User: The target is the KTSC domain-containing protein from Terriglobia.
Target sequence: MNWVAVDSSVFASVAYRCDQRQLFLRFHSGKVYRYFGFPSEHYDELLAAESKGGYFAESIRGKFLYEEVREA
Starting binder: MSSFEKILEIFEENATEKEIKLLKKLLKKLEKEVLKAIKKNISKKEFHDKFLKKYVLPQQNNFKDFELFLVFIDVHYAYLKKIYEKELSQ

Modelled complex:
């Protein structure tokens, strides 16, 4: 999985699995969440957003099935 | 309703009095530090790295939903920066 470092006070890095339509968000807390059924055009919008936290709040949070990714 | 107001409402519904007091202290600090950063022409990345490390990350265990707190700080930063840059450039 190819993580992309981003300039954000919310996210340390993000990743997208186009084949599975899954978005991965690594918060600066260290927690990682994955979002299912996530369209690639929305991923492009997230990458382009001036406030990625704002984009998350308006367009991602509460709109997609998700789970915390826990590393054993 | 703005992203800030929506996120604040969600935060207040689930936050303890301690968390709300801490948020308010950090918001006052954010307001001051954003103004200073704009006057010194400090980059968004440098500001976020310094503010996050110094003021935000040390609070990780003081918030039940720390990720929502991170989102709230980021959204408020964007709002403040827009307001202050407009005022200072006039």
């Amino acid at each position: 999985m190819n993580w992309v470092a981003v300039d954000s006070s919310v996210f340390a890095s993000v990743a997208y699995r186009c084949d599975q339509r899954q978005l991965f968000l690594r918060f600066h807390s260290g927690k990682v969440y994955r979002y299912f059924g996530f369209p690639s055009e929305h991923y492009d919008e997230l990458l382009a957003a001036e406030s990625k936290g704002g984009y998350f709040a308006e367009s991602i949070r509460g709109k997609f099935l998700y789970e915390e990714v826990r590393e054993a | 309703m703005s992203s800030f107001e929506k996120i604040l409402e969600i935060f207040e519904e689930n936050a303890t009095e301690k968390e709300i007091k801490l948020l308010k202290k950090l918001l006052k600090k954010l307001e001051k530090e954003v103004l200073k950063a704009i006057k010194k022409n400090i980059s968004k990345k440098e500001f976020h790295d310094k503010f996050l490390k110094k003021y935000v990350l040390p609070q990780q265990n003081n918030f039940k939903d720390f990720e929502l707190f991170l989102v709230f700080i980021d959204v408020h930063y964007a709002y403040l920066k827009k307001i202050y840059e407009k005022e200072l450039s006039q």
Structures and outcomes alike are computed here, read from modelled complexes and their interface scores, not measured. Round one makes four changes in the binder: lysine in place of Ser3, arginine in place of Lys44, isoleucine in place of Leu52 and asparagine in place of Leu68. Is binding to the target tightened or loosened?

Reply: Loosened, and by a lot, according to the prediction. In the starting design, Ser3 hydrogen-bonds to target Glu58, Lys44 reaches the backbone of target Glu50, Leu52 rests on target His28 and Leu68 on target Arg61. With all four changed, the model no longer places the binder reliably, so no new contacts can be read. Swapping greasy Leu68 for polar asparagine may contribute, but the four can't be separated. The start remains the best design so far.

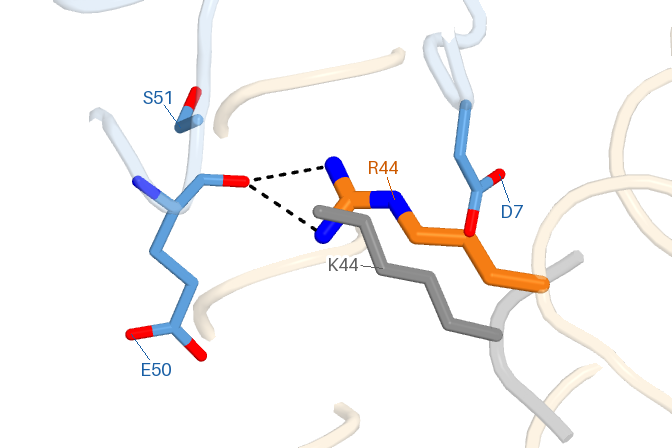
Arginine (orange) in place of binder Lys44 (gray), with target Asp7, Glu50 and Ser51 in blue. These views use one predicted model apiece and draw its polar contacts as dashes; the discussion ignores those that don't recur across predictions.

User: Round two, on the same design. Statement: phenylalanine in place of Lys45, methionine in place of Leu52, lysine in place of Leu57 and alanine in place of Gln60 would impair recognition of the target. True?

Reply: True, recognition is predicted to be badly impaired. All four residues are on the binder's third helix. Lys45 lies against target Asp7, Leu52 and Leu57 both cover target His28, and Gln60 hydrogen-bonds to the backbone of target Ser29. The changed binder gets no dependable placement. One likely factor is that phenylalanine gives up a positive charge beside an aspartate, though the blame may be shared. The start is kept.

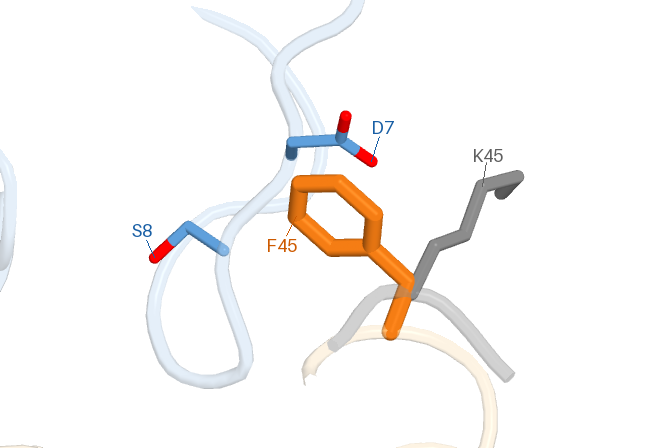
Phenylalanine in place of binder Lys45, near target Asp7 and Ser8.

User: Round three is a single change on the fourth helix: leucine in place of Glu67. What is your best estimate: does it strengthen, weaken or preserve binding?

Reply: It weakens binding greatly, by this estimate. Glu67 touches target Phe27 and Lys31, on a strand, and hydrogen-bonds to target Ser29. The model can't settle on a pose with leucine there. Leucine has no charge to offer Lys31 and can't hydrogen-bond to Ser29 through its side chain, which probably explains the drop. Glu67 stays.

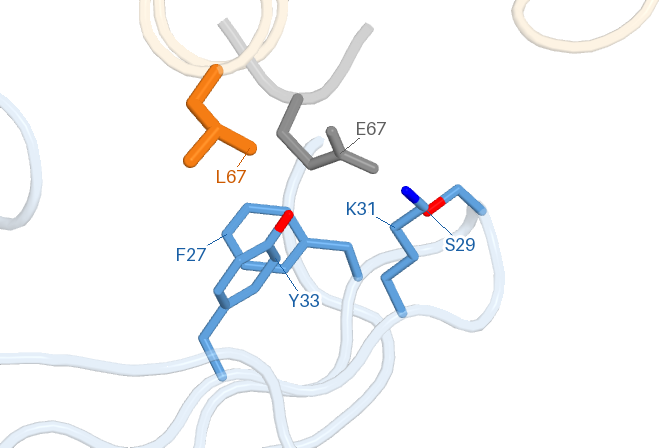
Leucine in place of binder Glu67, with target Phe27, Ser29, Lys31 and Tyr33.

User: Round four is also a single change: glutamine in place of His48, on the third helix. Would it make the binder better?

Reply: Probably, yes; it is predicted to bind better. His48 sits against target Ser9, in a loop, and glutamine keeps that contact. What is new lies next door, where the binder's Lys45 now forms a salt bridge with target Asp7. That added charge pairing may account for the gain. This becomes the best design so far, with Gln48 carried forward.

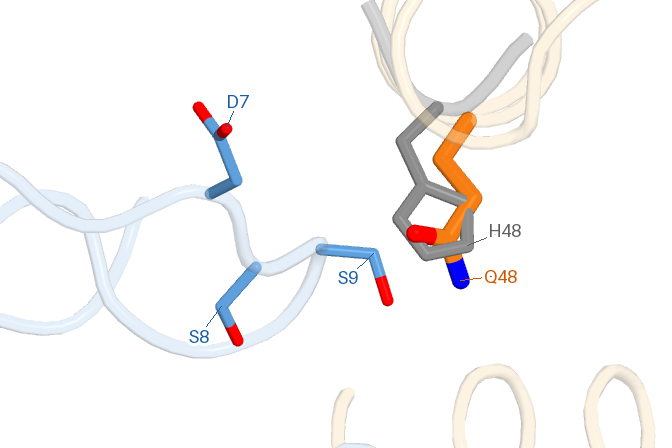
Glutamine in place of binder His48, with target Asp7, Ser8 and Ser9.

User: Round five builds on that. With leucine in place of Ile7, glutamate in place of Lys18, arginine in place of Lys44 and leucine in place of Phe69, is binding tightened or loosened?

Reply: Tightened, by the look of the prediction. Leu7 still covers target Ala57, as isoleucine did. Arg44 lies against target Glu50, where Lys44 had hydrogen-bonded to its backbone. Positions 18 and 69 have no steady target contact before or after. Elsewhere, the binder's Ile10 now meets target Arg61. Arginine beside a glutamate is a sensible charge match, but the gain belongs to the group. All four changes are carried forward.

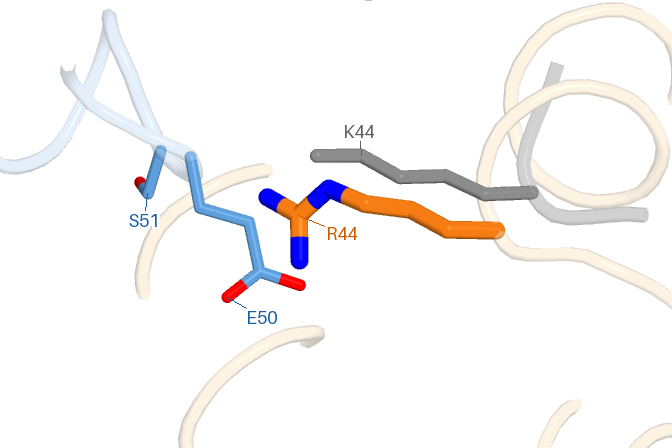
Arginine in place of binder Lys44, near target Glu50 and Ser51.

User: Round six. Statement: alanine in place of Leu57, tyrosine in place of Glu67, phenylalanine in place of Leu68 and isoleucine in place of Asp74 would impair recognition. True?

Reply: True, and severely, the model suggests. Leu57 covers target His28, Glu67 serves Phe27, Ser29 and Lys31, and Leu68 lies on Arg61. Asp74 touches target Val10 and hydrogen-bonds to Ser51 and to the backbone of Gly53. No trustworthy pose survives the changes. Losing two acidic side chains at once, one of them near Lys31, is a plausible cause, though not an isolated one. The best design so far is unchanged.

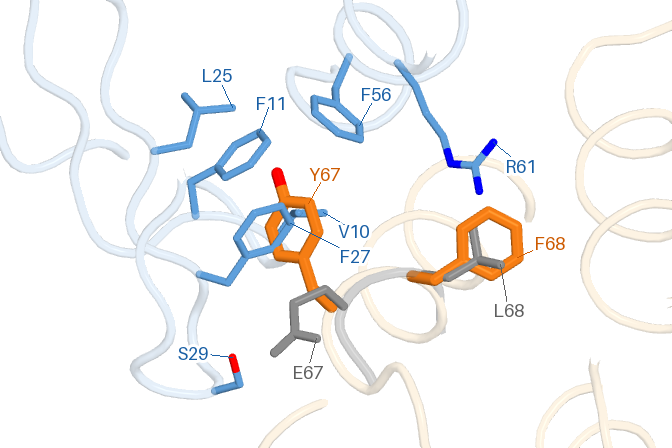
Tyrosine in place of binder Glu67 and phenylalanine in place of Leu68, laid onto the earlier design's pose, with target Val10, Phe11, Leu25, Phe27, Ser29, Phe56 and Arg61.

User: Round seven: serine in place of Val75, on the fourth helix. Does it strengthen, weaken or preserve binding?

Reply: It weakens binding by a wide margin, by this estimate. Val75 makes only marginal contact with target Gly53 and Gly54, and serine makes none that lasts. The neighbors suffer too: Ile10 lets go of Arg61, and Asp74 loses its hydrogen bond to the backbone of Gly53. Serine is smaller and more polar than valine, which may unsettle this edge of the interface. Val75 stays.

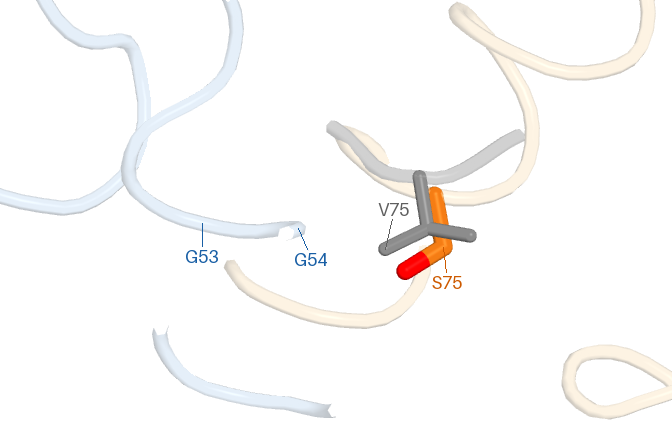
Serine in place of binder Val75, with target Gly53 and Gly54.

User: Round eight: lysine in place of Glu67. Would that make the binder better?

Reply: Probably not; it looks far worse. Glutamate's negative charge sits close to target Lys31, and lysine reverses it. Two positive charges would then face each other, a likely reason the model finds no convincing pose. Glu67 is retained.

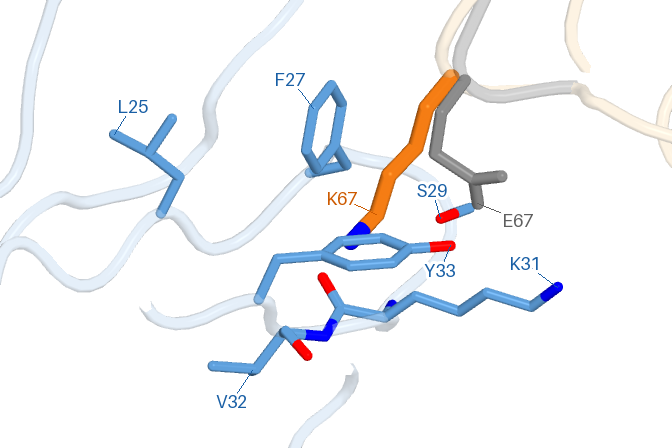
Lysine in place of binder Glu67, laid onto the earlier design's pose, with target Leu25, Phe27, Ser29, Lys31, Val32 and Tyr33.

User: Round nine: alanine in place of Leu7, valine in place of Leu57, isoleucine in place of Glu67 and glutamate in place of Asp74. Is binding tightened or loosened?

Reply: Loosened, and heavily, in the prediction. Leu7 sits on target Ala57 and Leu57 on His28, and both are replaced by smaller side chains. Glu67 and Asp74 supply hydrogen bonds, to Ser29 and to Ser51 and Gly53 respectively. Isoleucine also removes the charge near Lys31, a reasonable suspect, but the complex is too poorly defined to divide the blame. Nothing is carried forward.

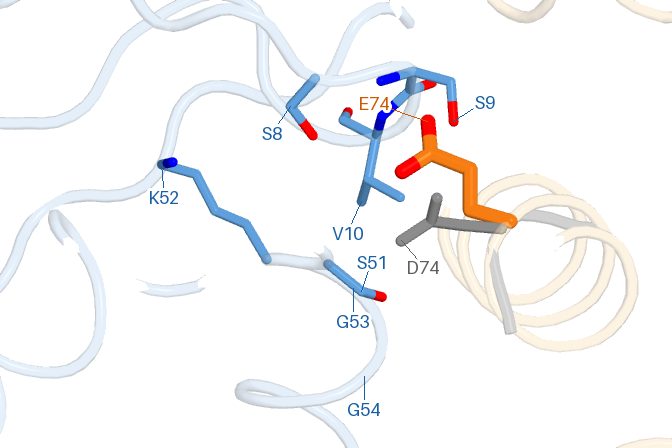
Glutamate in place of binder Asp74, laid onto the earlier design's pose, with target Ser8, Ser9, Val10, Ser51, Lys52, Gly53 and Gly54.

User: Round ten. Statement: lysine in place of Ser3, asparagine in place of Ile10, glutamate in place of Leu57 and phenylalanine in place of Leu68 would impair recognition. True?

Reply: True; a large loss is predicted. Ser3 hydrogen-bonds to target Glu58, Ile10 and Leu68 both rest on Arg61, and Leu57 covers His28. The new binder can't be placed with confidence. Lysine's charge ought to suit Glu58, so that change doesn't explain the loss by simple chemistry. Putting polar side chains at 10 and 57 may matter more. The best design so far stands.

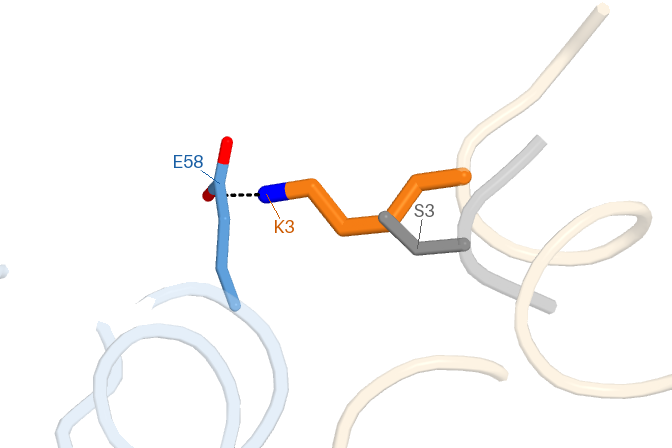
Lysine in place of binder Ser3, beside target Glu58.

User: Round eleven: lysine in place of Ser3, isoleucine in place of Leu52, glutamate in place of Gln60 and phenylalanine in place of Leu69. Your best estimate: stronger, weaker or preserved?

Reply: Much weaker, by this estimate. Leu52 touches target Ser9 and His28, while Gln60 packs against Ser29 and hydrogen-bonds to its backbone. Leu69 has no steady target contact. With the pose lost, the contacts don't show which change does the harm. All four are dropped.

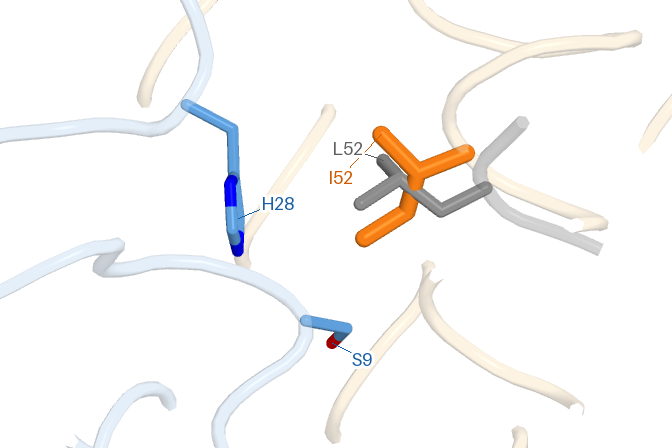
Isoleucine in place of binder Leu52, with target Ser9 and His28.

User: Round twelve: valine in place of Ile10, valine in place of Arg44, isoleucine in place of Leu52 and glutamine in place of Leu57. Would these make the binder better?

Reply: Probably not; it looks far worse, and here the modelled contacts can be followed. Val10 still meets target Arg61. Val44, however, loses Glu50, Ile52 keeps Ser9 but leaves His28, and Gln57 also leaves His28. Leu70 drops its contact with Phe27 as well. His28 thus loses two greasy neighbors, which probably hurts. The earlier residues remain.

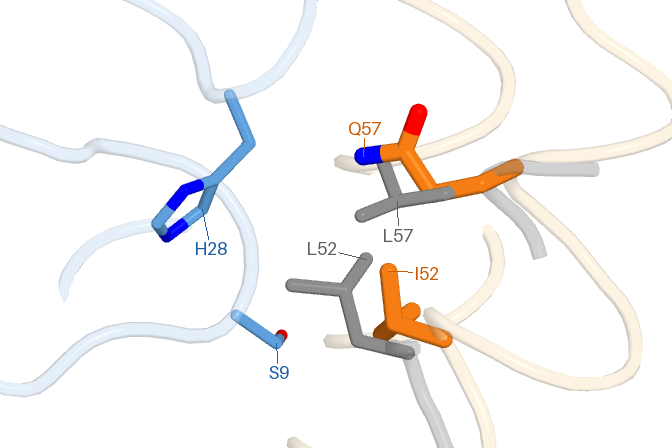
Isoleucine in place of binder Leu52 and glutamine in place of Leu57, with target Ser9 and His28.

User: Round thirteen: lysine in place of Ser3, lysine in place of Glu13, phenylalanine in place of Gln60 and methionine in place of Phe66. Tightened or loosened?

Reply: Loosened, by a large predicted margin. Gln60 and Phe66 both pack against target Ser29, and Gln60 also hydrogen-bonds to its backbone. Glu13 has no steady contact. Phenylalanine at 60 can't make that side-chain hydrogen bond, a possible cause among several, since the binder's placement is again unclear. The best design so far holds.

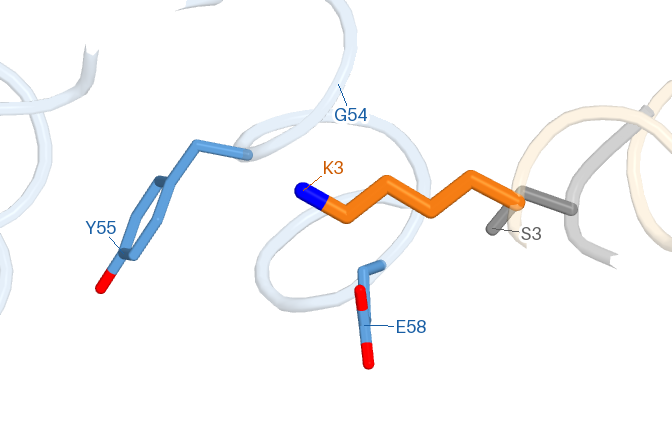
Lysine in place of binder Ser3, with target Gly54, Tyr55 and Glu58.

User: Round fourteen. Statement: lysine in place of Glu67, phenylalanine in place of Leu68, valine in place of Leu70 and glutamate in place of Asp74 would impair recognition. True?

Reply: True, the prediction has recognition falling sharply. All four sit on the fourth helix. Leu70 fills space against target Val10 and Phe27, and Asp74 hydrogen-bonds to Ser51 and the backbone of Gly53. Lysine at 67 again puts a positive charge near Lys31, and that alone was predicted to be very costly in round eight. What the other three add is unknown. None is kept.

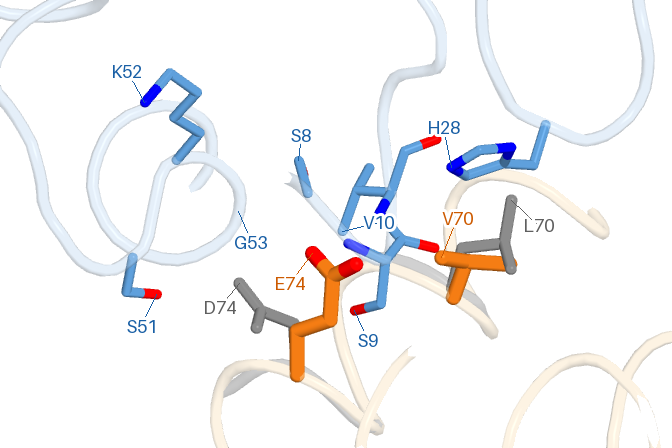
Glutamate in place of binder Asp74 and valine in place of Leu70, laid onto the earlier design's pose, with target Ser8, Ser9, Val10, His28, Ser51, Lys52 and Gly53.

User: Round fifteen: isoleucine in place of Lys29, histidine in place of Lys45, lysine in place of Asn61 and methionine in place of Leu68. Does this strengthen, weaken or preserve binding?

Reply: It strengthens binding, by this estimate. His45 trades lysine's salt bridge with target Asp7 for a hydrogen bond and still packs against it. Met68 stays on Arg61, as leucine did, which fits a place that accepts a flexible, greasy side chain. Positions 29 and 61 have no steady target contact, and Ile10 loses its hold on Arg61. The contacts don't fully explain the gain, which belongs to the four together. All are carried forward.

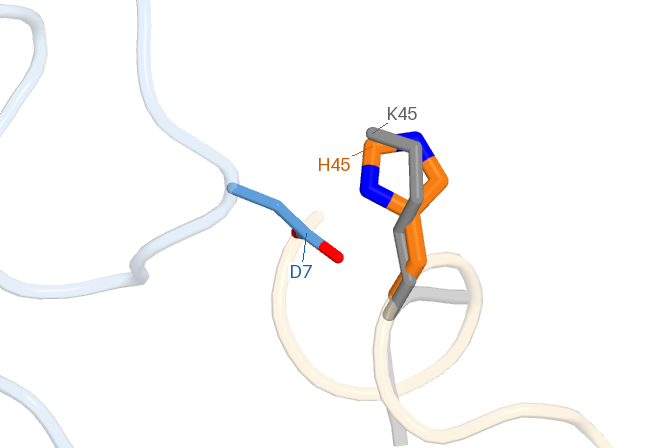
Histidine in place of binder Lys45, beside target Asp7.

User: Round sixteen: glutamine in place of Ile10, histidine in place of Gln48, tyrosine in place of Phe66 and glutamine in place of Met68. Would that make the binder better?

Reply: Probably not; it looks far worse. His48 still touches target Ser9, Tyr66 still touches Ser29, and Gln68 hydrogen-bonds to Arg61. Asp74 even gains a hydrogen bond to Ser9. But Gln60 loses both its packing and its hydrogen bond at Ser29, and Leu70 loses Phe27. Those losses may outweigh the new polar contacts. The best design so far is the one from round fifteen.

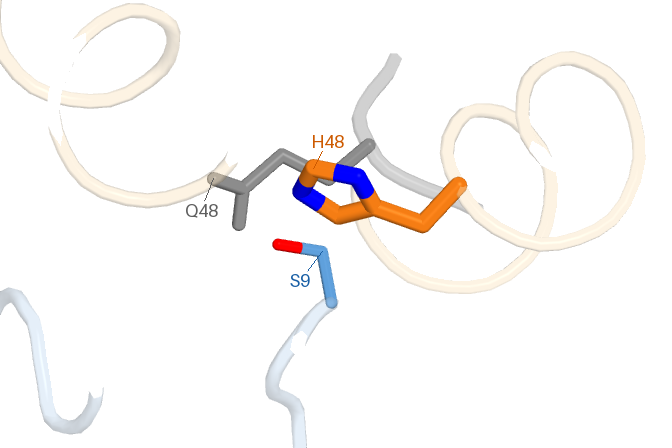
Histidine in place of binder Gln48, beside target Ser9.

User: Round seventeen: glutamine in place of Glu67, nothing else. Is binding tightened or loosened?

Reply: Loosened, and strongly, by the look of the prediction. This is telling because glutamine is close to glutamate in size and keeps nearly everything: contact with target Phe27, Lys31 and Tyr33, and the hydrogen bond to Ser29. The clearest difference is the missing negative charge near Lys31, so charge is the likeliest reason. Glu67 stays.

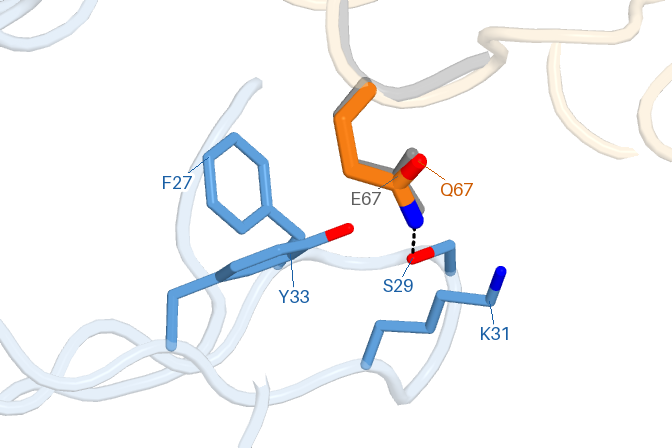
Glutamine in place of binder Glu67, with target Phe27, Ser29, Lys31 and Tyr33.

User: Round eighteen. Statement: lysine in place of Met68, arginine in place of Leu70, alanine in place of Val75 and glycine in place of Ala78 would impair recognition. True?

Reply: True, recognition is predicted to be greatly impaired. Met68 lies on target Arg61, and Leu70 on Val10, Phe27 and His28. Ala78 has no steady contact. Lysine would bring like charge to Arg61, and arginine would put a charge among largely greasy neighbors. Either could help explain why no firm pose emerges, but neither is tested alone. The changes are discarded.

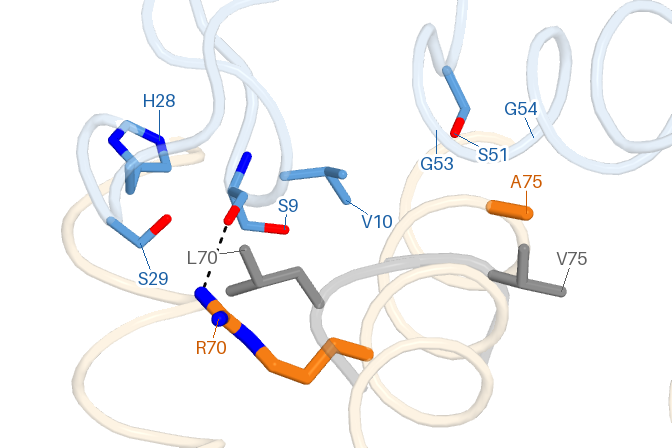
Arginine in place of binder Leu70 and alanine in place of Val75, with target Ser9, Val10, His28, Ser29, Ser51, Gly53 and Gly54.

User: Which design is best overall, and what does this target want from a binder?

Reply: The best overall is the round fifteen design, predicted to be far better than the start. Whether it really binds is unknown.
Final binder: MSSFEKLLEIFEENATEEEIKLLKKLLKILEKEVLKAIKKNISRHEFQDKFLKKYVLPQQKNFKDFEMLLVFIDVHYAYLKKIYEKELSQ

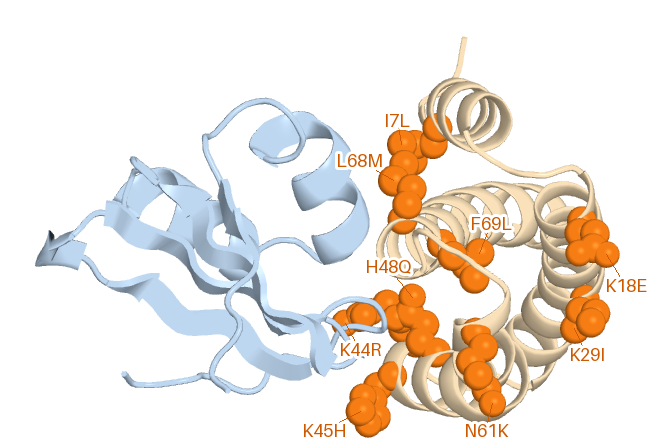
The whole final complex, target pale blue and binder pale orange, with the side chains that differ from the start as orange spheres.

The firmest lesson concerns position 67. The predictions favor glutamate there, facing target Phe27, Ser29, Lys31 and Tyr33. Leucine, lysine and glutamine each fail alone, and tyrosine and isoleucine fail within groups; all five lack the negative charge. Two other positions are tested singly: glutamine is favored over histidine at 48, against Ser9, and valine over serine at 75, near Gly53 and Gly54.

The rest is less certain, because the changes came in groups. Leucine looks worth keeping at 52 and 57, over His28, and at 70, against Val10, Phe27 and His28; every group that replaced one of them did far worse. The same holds for Ser3 by Glu58, Gln60 and Phe66 by Ser29, and Asp74, which bonds with Ser51 and the backbone of Gly53. Leucine at 7, on Ala57, came in with a gain, while alanine there was in a losing group.

Near the target's acidic residues, the predictions favor histidine at 45, by Asp7, and tolerate arginine at 44, by Glu50, though arginine appeared in both a losing and a winning group. At 68, on Arg61, methionine or leucine serves well, while asparagine, glutamine, lysine and phenylalanine all appeared in losing groups. Above all, avoid neutralizing or reversing the charge at 67, and be wary of polar or charged side chains where leucine covers His28.